# Nanobody replacements against a tetratrico peptide repeat protein

The target was a Tetratrico peptide repeat group 5 domain-containing protein from a marine sediment metagenome.

Target sequence: MPNLTEQKRKANELRKAGNCKEALLLYRNLWKETGDKFDGAGFLHCLRKLELFDEAIVLADELIVKYPNFQNAFFVLIDSNYS

Starting nanobody, numbered sequentially along the chain: QVQLQESGGGLVQAGSSLRLACAATGSTSGISRLGWYRQAPGKQRGMVAIIFFFGTETYADSVKGRFTISRDNAKNTVYLQMNSLKPEDTATYYCHARSIRLVNGIVIEDDYWGQGTQVTVSS

The two are predicted to dock like this:
């Protein structure tokens, strides 16, 4: 398995290339292993792009607890009302 | 509705270990976090440990390195392994669950609490 730094690089490249399906698999593991807010933001981005809104609002709640000033998580809760 | 039942509390001497369990039953879909809070007489209820749906964990500073939260998803049960117990860990320990769901574009949030289990640590 690649180390976490390599997983972050690959996840970011896949996300930026529009391949959120593959990026999501990496971000899910990264979030679990690191709890880093940028890994969480990438995870949330991919969930939203794939329209996995039930998981997205659960992750947003987790992000709000861990990073109370994380405004993107709050916007996911609002945007889910438009689905 | 989610029902929470704690078990595993007791009276132990300082330095001992205990393992608390909390079984969640009922409508458990959408549970975003499960955790343990504690309250000693004359104090406010405080967070001890939380395990989140996606597997990350958060601990109070006072218990880091001594307590470990874990989860058995097949049983909908969360555990708190408490090692190196101190008299200041004496409290009623409450299980907590937060549910968050999306229904017709509306976010529904609920909090559920167990009845509490007493942990008493003598010196």
């Amino acid at each position: 398995m690649p180390n976490l730094t390599e997983q972050k690089r690959k996840a970011n490249e896949l996300r930026k290339a529009g391949n959120c399906k593959e990026a999501l698999l990496l971000y899910r593991n990264l979030w679990k292993e690191t709890g880093d807010k940028f890994d969480g933001a990438g995870f949330l981005h991919c969930l939203r792009k794939l329209e996995l809104f039930d998981e997205a609002i659960v992750l947003a709640d987790e992000l709000i607890v861990k990073y109370p000033n994380f405004q993107n998580a709050f916007f996911v809760l609002i945007d889910s009302n438009y689905s | 509705q989610v029902q929470l039942q704690e078990s595993g509390g007791g009276l132990v001497q300082a330095g001992s270990s205990l393992r608390l369990a909390c079984a969640a039953t009922g409508s458990t879909s959408g549970i975003s976090r499960l955790g343990w809070y504690r309250q000693a007489p004359g104090k406010q209820r405080g967070m001890v440990a939380i395990i989140f749906f996606f597997g990350t964990e958060t601990y109070a500073d006072s218990v880091k390195g001594r307590f470990t939260i874990s989860r058995d998803n097949a049983k909908n049960t969360v555990y708190l392994q408490m090692n190196s117990l101190k008299p200041e860990d004496t409290a009623t320990y409450y299980c907590h669950a937060r549910s968050i769901r999306l229904v017709n574009g509306i976010v529904i949030e609920d909090d559920y609490w167990g009845q509490g289990t007493q942990v008493t640590v003598s010196s």

All structures and outcomes here were computed predictions, untested by experiment.

## CDR2 against the target's helices

Round 1 made F53M in the starting nanobody, the initial reference, whose F53 rested on target V58. The predicted binding verdict was neutral, and the reference stayed. M53 also reached V58, suggesting that this contact did not require a ring, while binder F52 lost its contact with target K66.

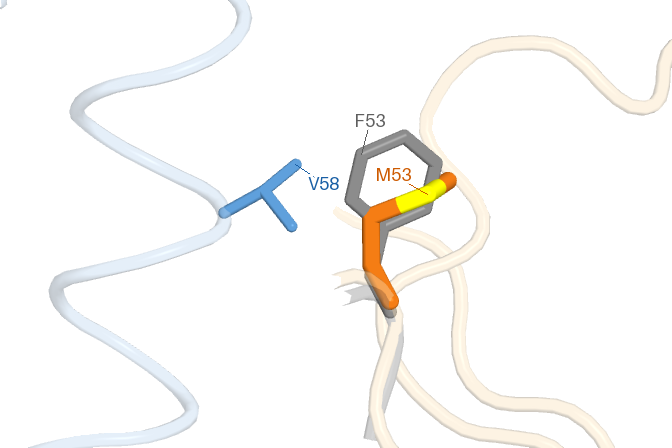
F53M beside target V58, with the old side chain gray, the new one orange and target residues blue. In every panel, a dashed line is a polar contact in that particular model; the text goes by what most predictions agree on, which may be fewer bonds.

Round 2 tried F52K, replacing a ring that lay against target E62, V65 and K66. This binder was predicted to stick far worse than the reference. It could not be placed reliably, so its contacts were unknown. Lysine probably made a poor cover for the valine and the carbon stretches of its charged neighbors.

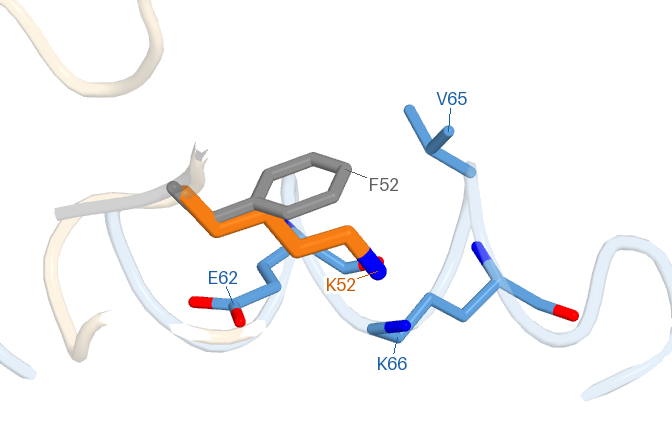
F52K laid onto the earlier design's pose, with target E62, V65 and K66.

Round 3 introduced F54E where the binder's ring nestled among target F43, E55, V58 and L59. The prediction was a large impairment. No dependable pose emerged, but a carboxylate was presumably costly to bury in a mostly hydrophobic patch edged by acids.

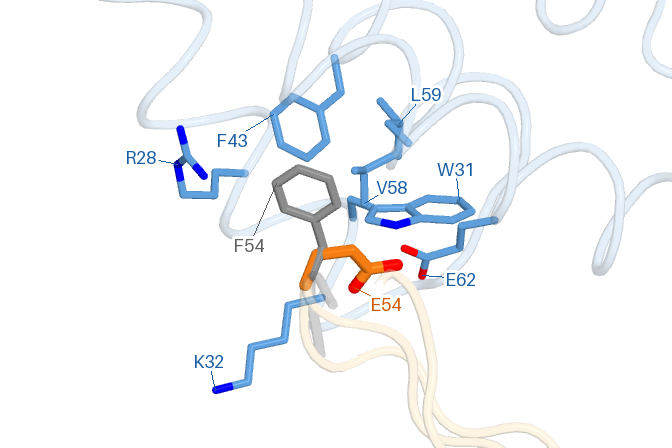
F54E overlaid on the earlier pose, with target residues including F43, V58, L59 and E62.

In round 4, F52T put threonine in place of the ring touching target E62, V65 and K66. For predicted binding, it was detrimental. The binding geometry was again uncertain. Together with F52K, this suggested that the position benefited from a broad nonpolar surface.

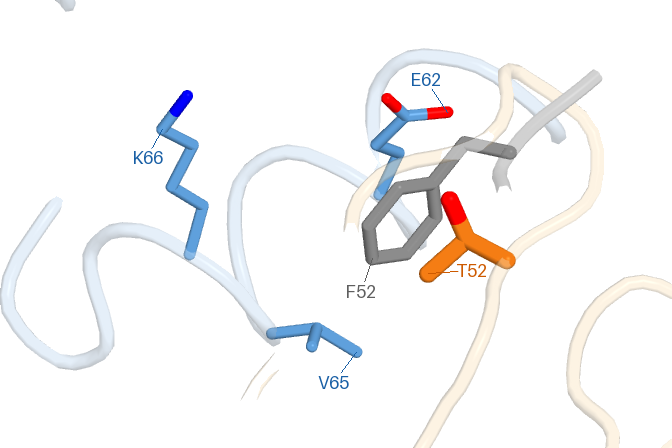
F52T with target E62, V65 and K66.

Round 5 made T56R. The threonine had touched target W31 and K66 and hydrogen-bonded to E62. The computed verdict was neutral, leaving the reference in place. R56 lay against target W31, K32 and G35 and hydrogen-bonded to the K32 backbone. Its positive charge sat near target K66, which lost contact with binder F52, so gains and costs may have canceled.

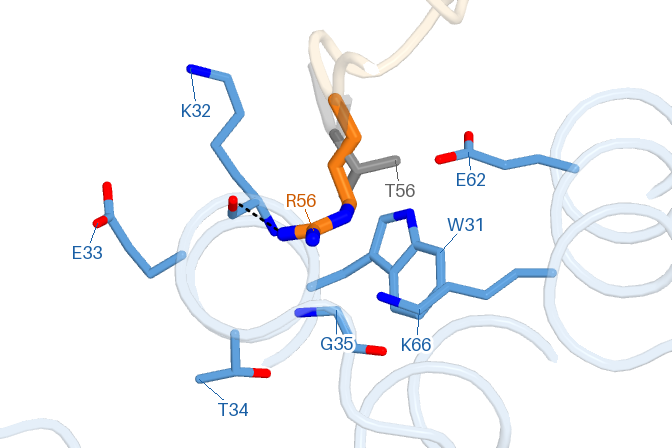
T56R with target W31 through G35, E62 and K66.

Round 6, F54G, removed the side chain that met target F43, E55, V58 and L59. The variant was expected to bind far less well than the reference. It had no trustworthy pose. Since glycine added no charge, losing the ring seemed damaging in itself, although extra loop flexibility could have contributed.

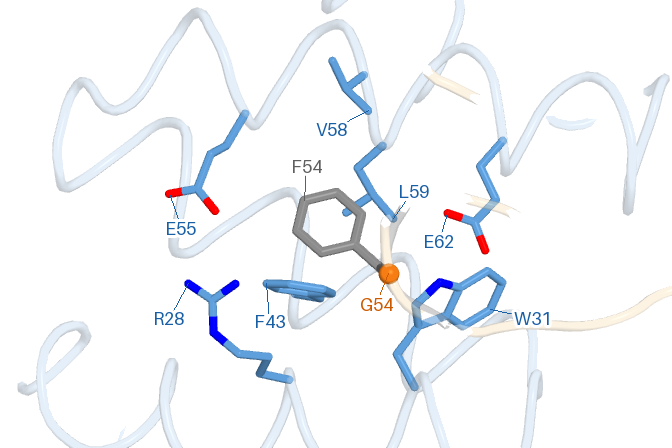
F54G laid onto the earlier pose, with target residues including F43, E55, V58 and L59.

Round 7 tried F53H at the binder ring resting on target V58. It was a predicted improvement and became the reference. H53 kept the same contact, so the contacts did not explain the gain. A smaller, more polar ring may have suited the acidic surroundings.

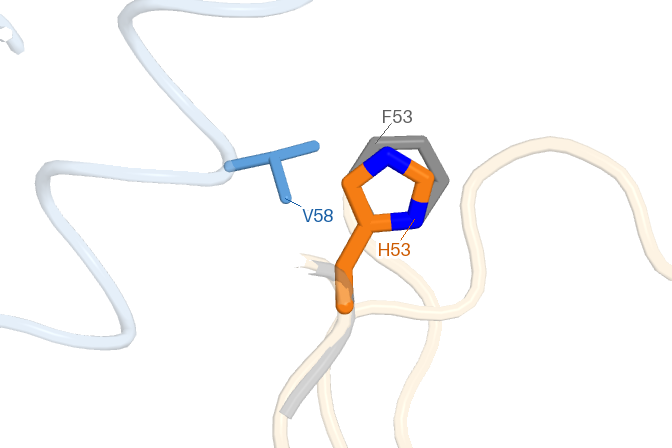
F53H beside target V58.

## CDR1 around target D61

Round 8 made S32M, replacing a serine that touched and hydrogen-bonded to target D61. As far as predicted binding went, this was strongly detrimental. M32 leaned on target V58 instead. Target E62 gained a backbone hydrogen bond with binder H53 and contact with F54, and binder V107 reached target I57. In this setting, those additions apparently failed to make up for the lost D61 interaction.

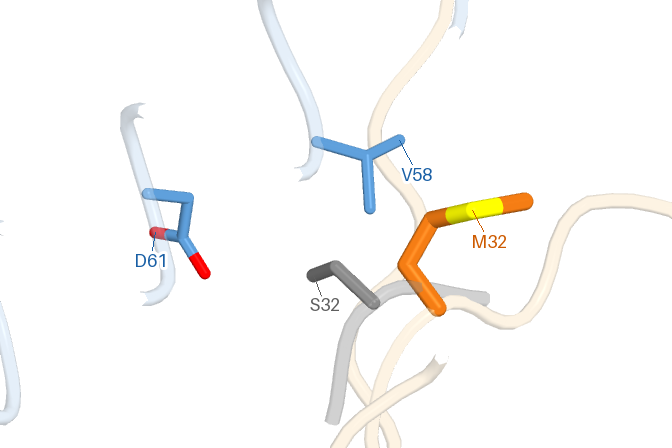
S32M with target V58 and D61.

Round 9 tried R33N. The arginine had formed a salt bridge with target D61 and lain against V65. The modelled verdict was unfavorable. The shorter, neutral N33 only grazed both residues. Binder F54 and R98 gained packing against target E62 and D61, respectively, but the lost charge pair probably mattered more.

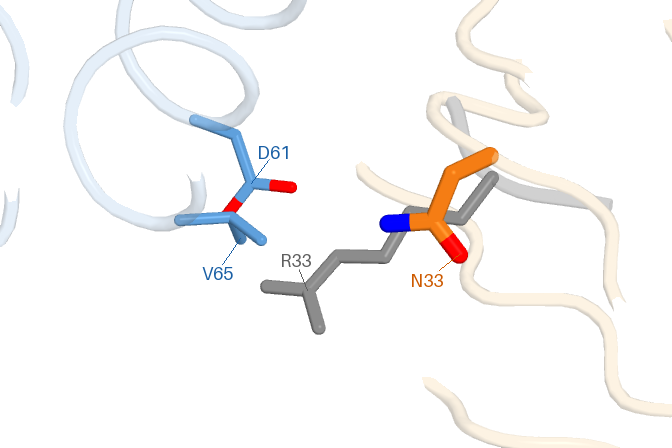
R33N with target D61 and V65.

## CDR2 and the CDR3 tip

Round 10 combined F54Y, T56S and G105S. Binder F54 had contacted target F43, E55, V58 and L59, while T56 had touched target W31 and K66 and hydrogen-bonded to E62. G105 had brushed target S80 through S83. The combination was predicted to bind worse than the reference.

Y54 retained three of its partners but lost target E55, and S56 let go of W31 and K66. Both made backbone hydrogen bonds with target E62, which S56 also engaged through its side chain. S105 made no lasting contact, and target K66 lost its interactions with binder F52 and E57. Loosening around K66 was a plausible cause, but no single replacement could be blamed.

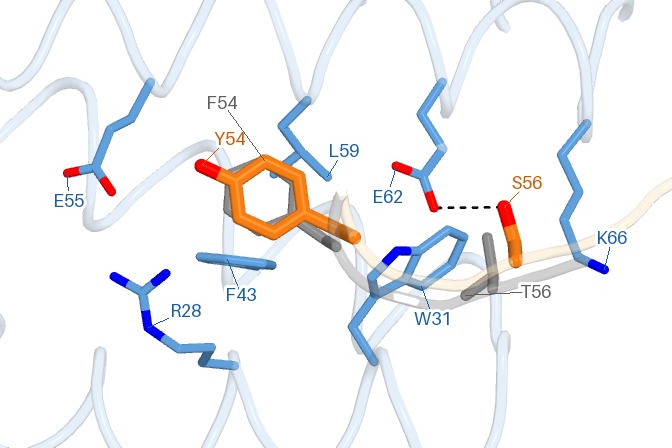
F54Y and T56S with target residues including W31, F43, E62 and K66.

Round 11 placed F54I at the ring seated among target F43, E55, V58 and L59. The computed result was a large impairment, with no reliable pose. Because isoleucine is also hydrophobic, the patch seemed to favor phenylalanine's size and flat shape as well as its greasiness.

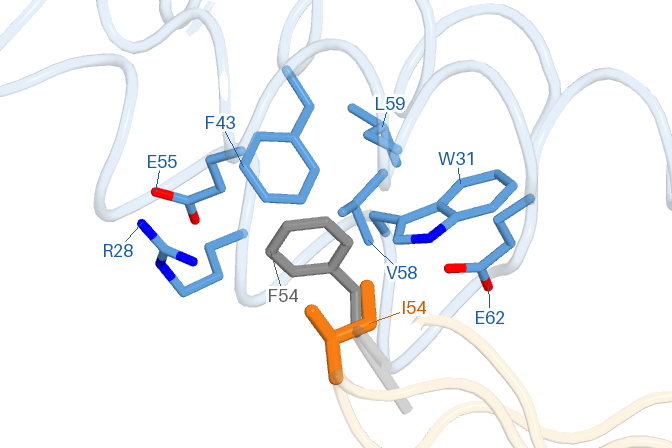
F54I with target residues including F43, E55, V58 and L59.

Round 12 made I106M at a residue that just skimmed target N81. For predicted binding it was neutral, and it was not kept. M106 found no consistent partner, as might be expected at the edge of the interface.

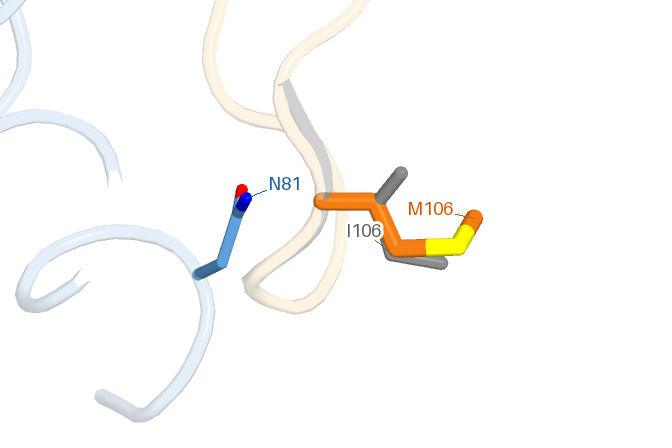
I106M near target N81.

Round 13 combined S32D, T56K and L102F. Binder S32 had hydrogen-bonded to target D61, T56 had engaged target W31, E62 and K66, and L102 had rested on target F53, I57 and S80. The predicted verdict was strongly unfavorable, and the pose was unresolved. Repulsion between D32 and target D61, or K56 and target K66, was possible, but the three effects could not be separated.

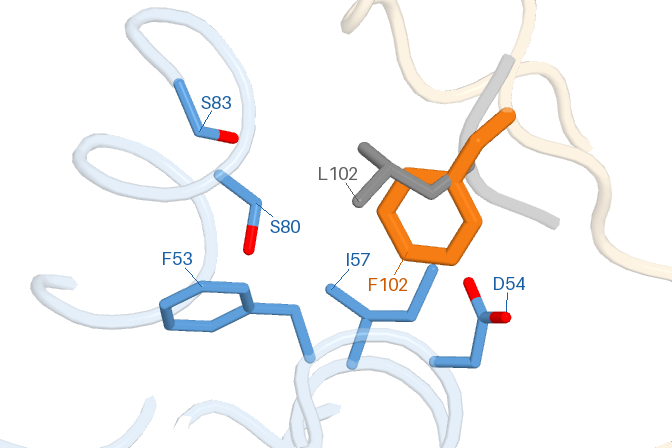
L102F overlaid on the earlier pose, with target F53, D54, I57, S80 and S83.

Round 14 tried T56N at the threonine that touched target W31 and K66 and hydrogen-bonded to E62. This binder was predicted to stick better and became the reference, carrying F53H and T56N.

N56 lay against target K32 and hydrogen-bonded to K66 and to the backbones of W31 and K32. Its neutral amide, able to both donate and accept hydrogen bonds, probably linked these groups without arginine's charge conflict. Binder H53 gained a backbone hydrogen bond with target E62, and F54 reached target W31. Binder S32 exchanged its hydrogen bond to target D61 for contact with V58.

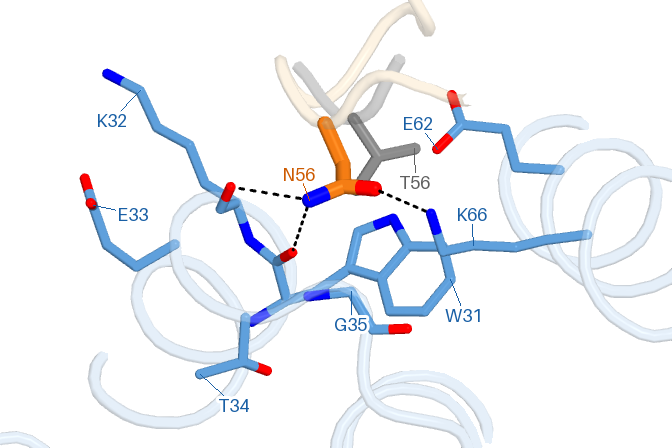
T56N with target W31 through G35, E62 and K66.

## CDR3 and CDR1 along target D54 to D61

Round 15 made I100L, where the isoleucine sat against target I57 and D61. A large impairment was predicted. L100 kept both contacts and added target V58, while binder N56 gained packing on target W31 and F52 lost target K66. These modest shifts did not account for the size of the drop.

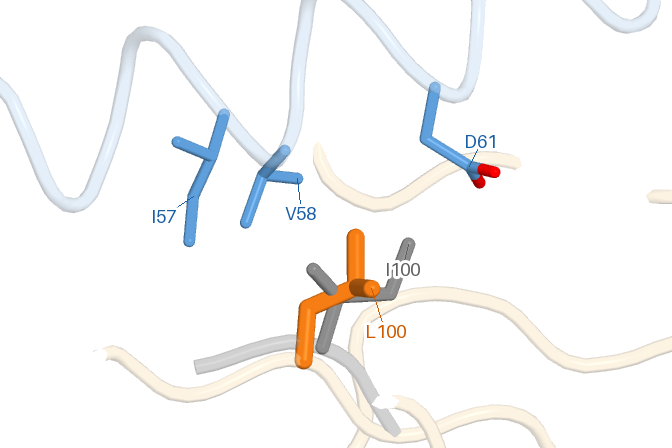
I100L with target I57, V58 and D61.

Round 16 tried L102R at a leucine touching target F53 and I57. In terms of modelled binding it was neutral, so the reference stood. R102 preserved both contacts, probably through the nonpolar part of its side chain, and binder V107 picked up target S80.

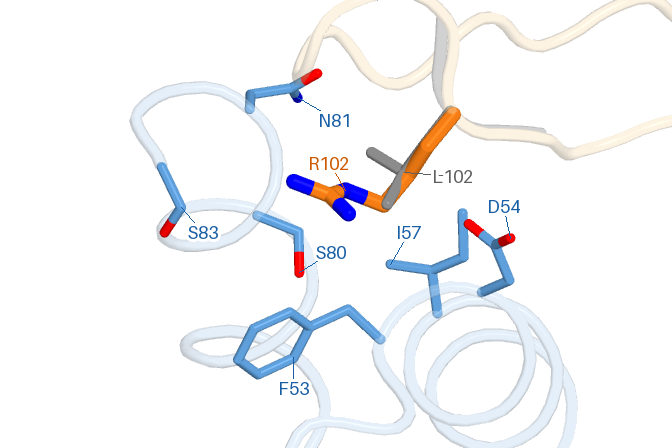
L102R with target residues including F53, D54, I57 and S80.

Round 17 introduced G30I at a glycine with no persistent target contact. The computed verdict was strongly unfavorable. I30 reached target D54 and V58, and binder S32 regained its hydrogen bond to target D61. However, binder N56 and E57 lost hydrogen bonds to target K32 and K66, respectively, L102 left target F53, and binder E109 approached the like-charged D61. The added bulk may have shifted how the loops sat.

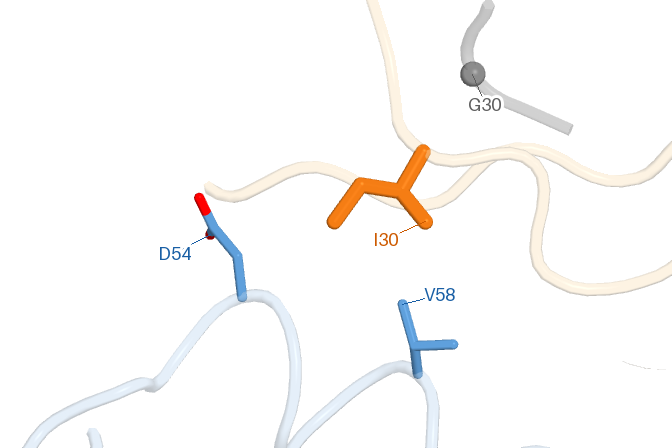
G30I with target D54 and V58.

Round 18 combined S32M, I100L and L102R. Binder S32 had touched target V58, I100 had met target I57 and D61, and L102 had covered target F53 and I57. The combination was predicted to bind better than the reference and replaced it.

M32 spanned target V58 and D61, L100 rested on I57, and R102 formed a salt bridge with D54, although binder E109 came near target D61. Singly, S32M and I100L had fared far worse and L102R had been neutral, so the replacements seemed to depend on their neighbors. S32M had also been tried before T56N, when the serine still had a hydrogen bond to lose. None could be credited alone.

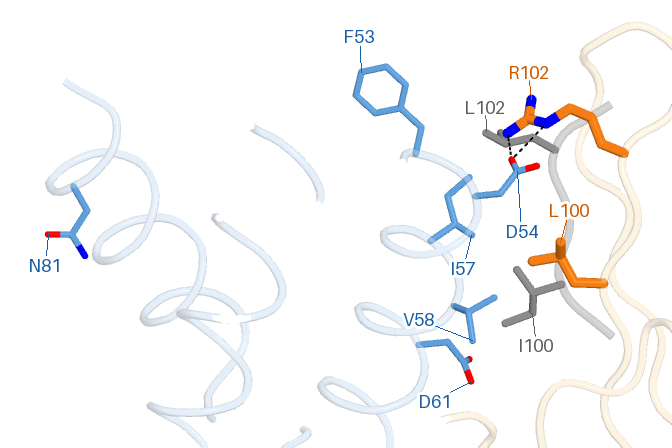
L102R and I100L with target residues including F53, D54, I57 and D61.

## The whole interface

The best design carried S32M, F53H, T56N, I100L and L102R. It was predicted to bind far better than the start, with a confidently modelled interface.

Final sequence: QVQLQESGGGLVQAGSSLRLACAATGSTSGIMRLGWYRQAPGKQRGMVAIIFHFGNETYADSVKGRFTISRDNAKNTVYLQMNSLKPEDTATYYCHARSLRRVNGIVIEDDYWGQGTQVTVSS

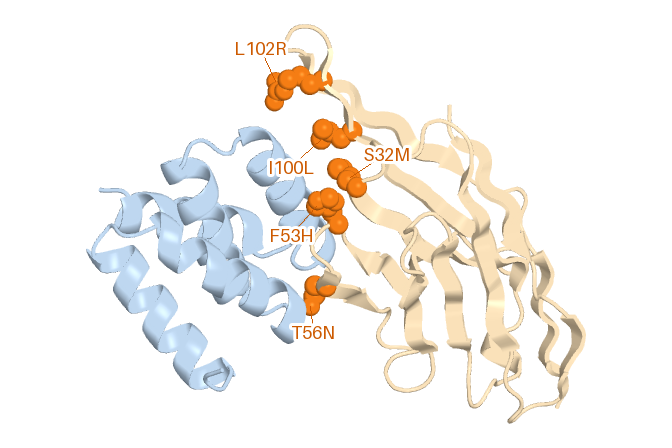
The final complex, with the target pale blue, the binder pale orange and side chains that differ from the start as orange spheres.

The predictions favored a CDR2 built on two phenylalanines: F54 in the hydrophobic patch around target F43, V58 and L59, and F52 across target E62, V65 and K66. Beside them, they preferred histidine at binder position 53 and a neutral amide at 56, bonding to the target backbone and K66.

Along the target's acidic helix, the predictions favored binder arginines at 33 and 102, paired with D61 and D54, and nonpolar side chains at 32 and 100, against V58 and I57. M32, L100 and R102 helped only as a set. The predictions argued against introducing M32 or L100 alone, removing the rings at 52 or 54, trading R33 for a short neutral residue, or putting a bulky side chain at G30.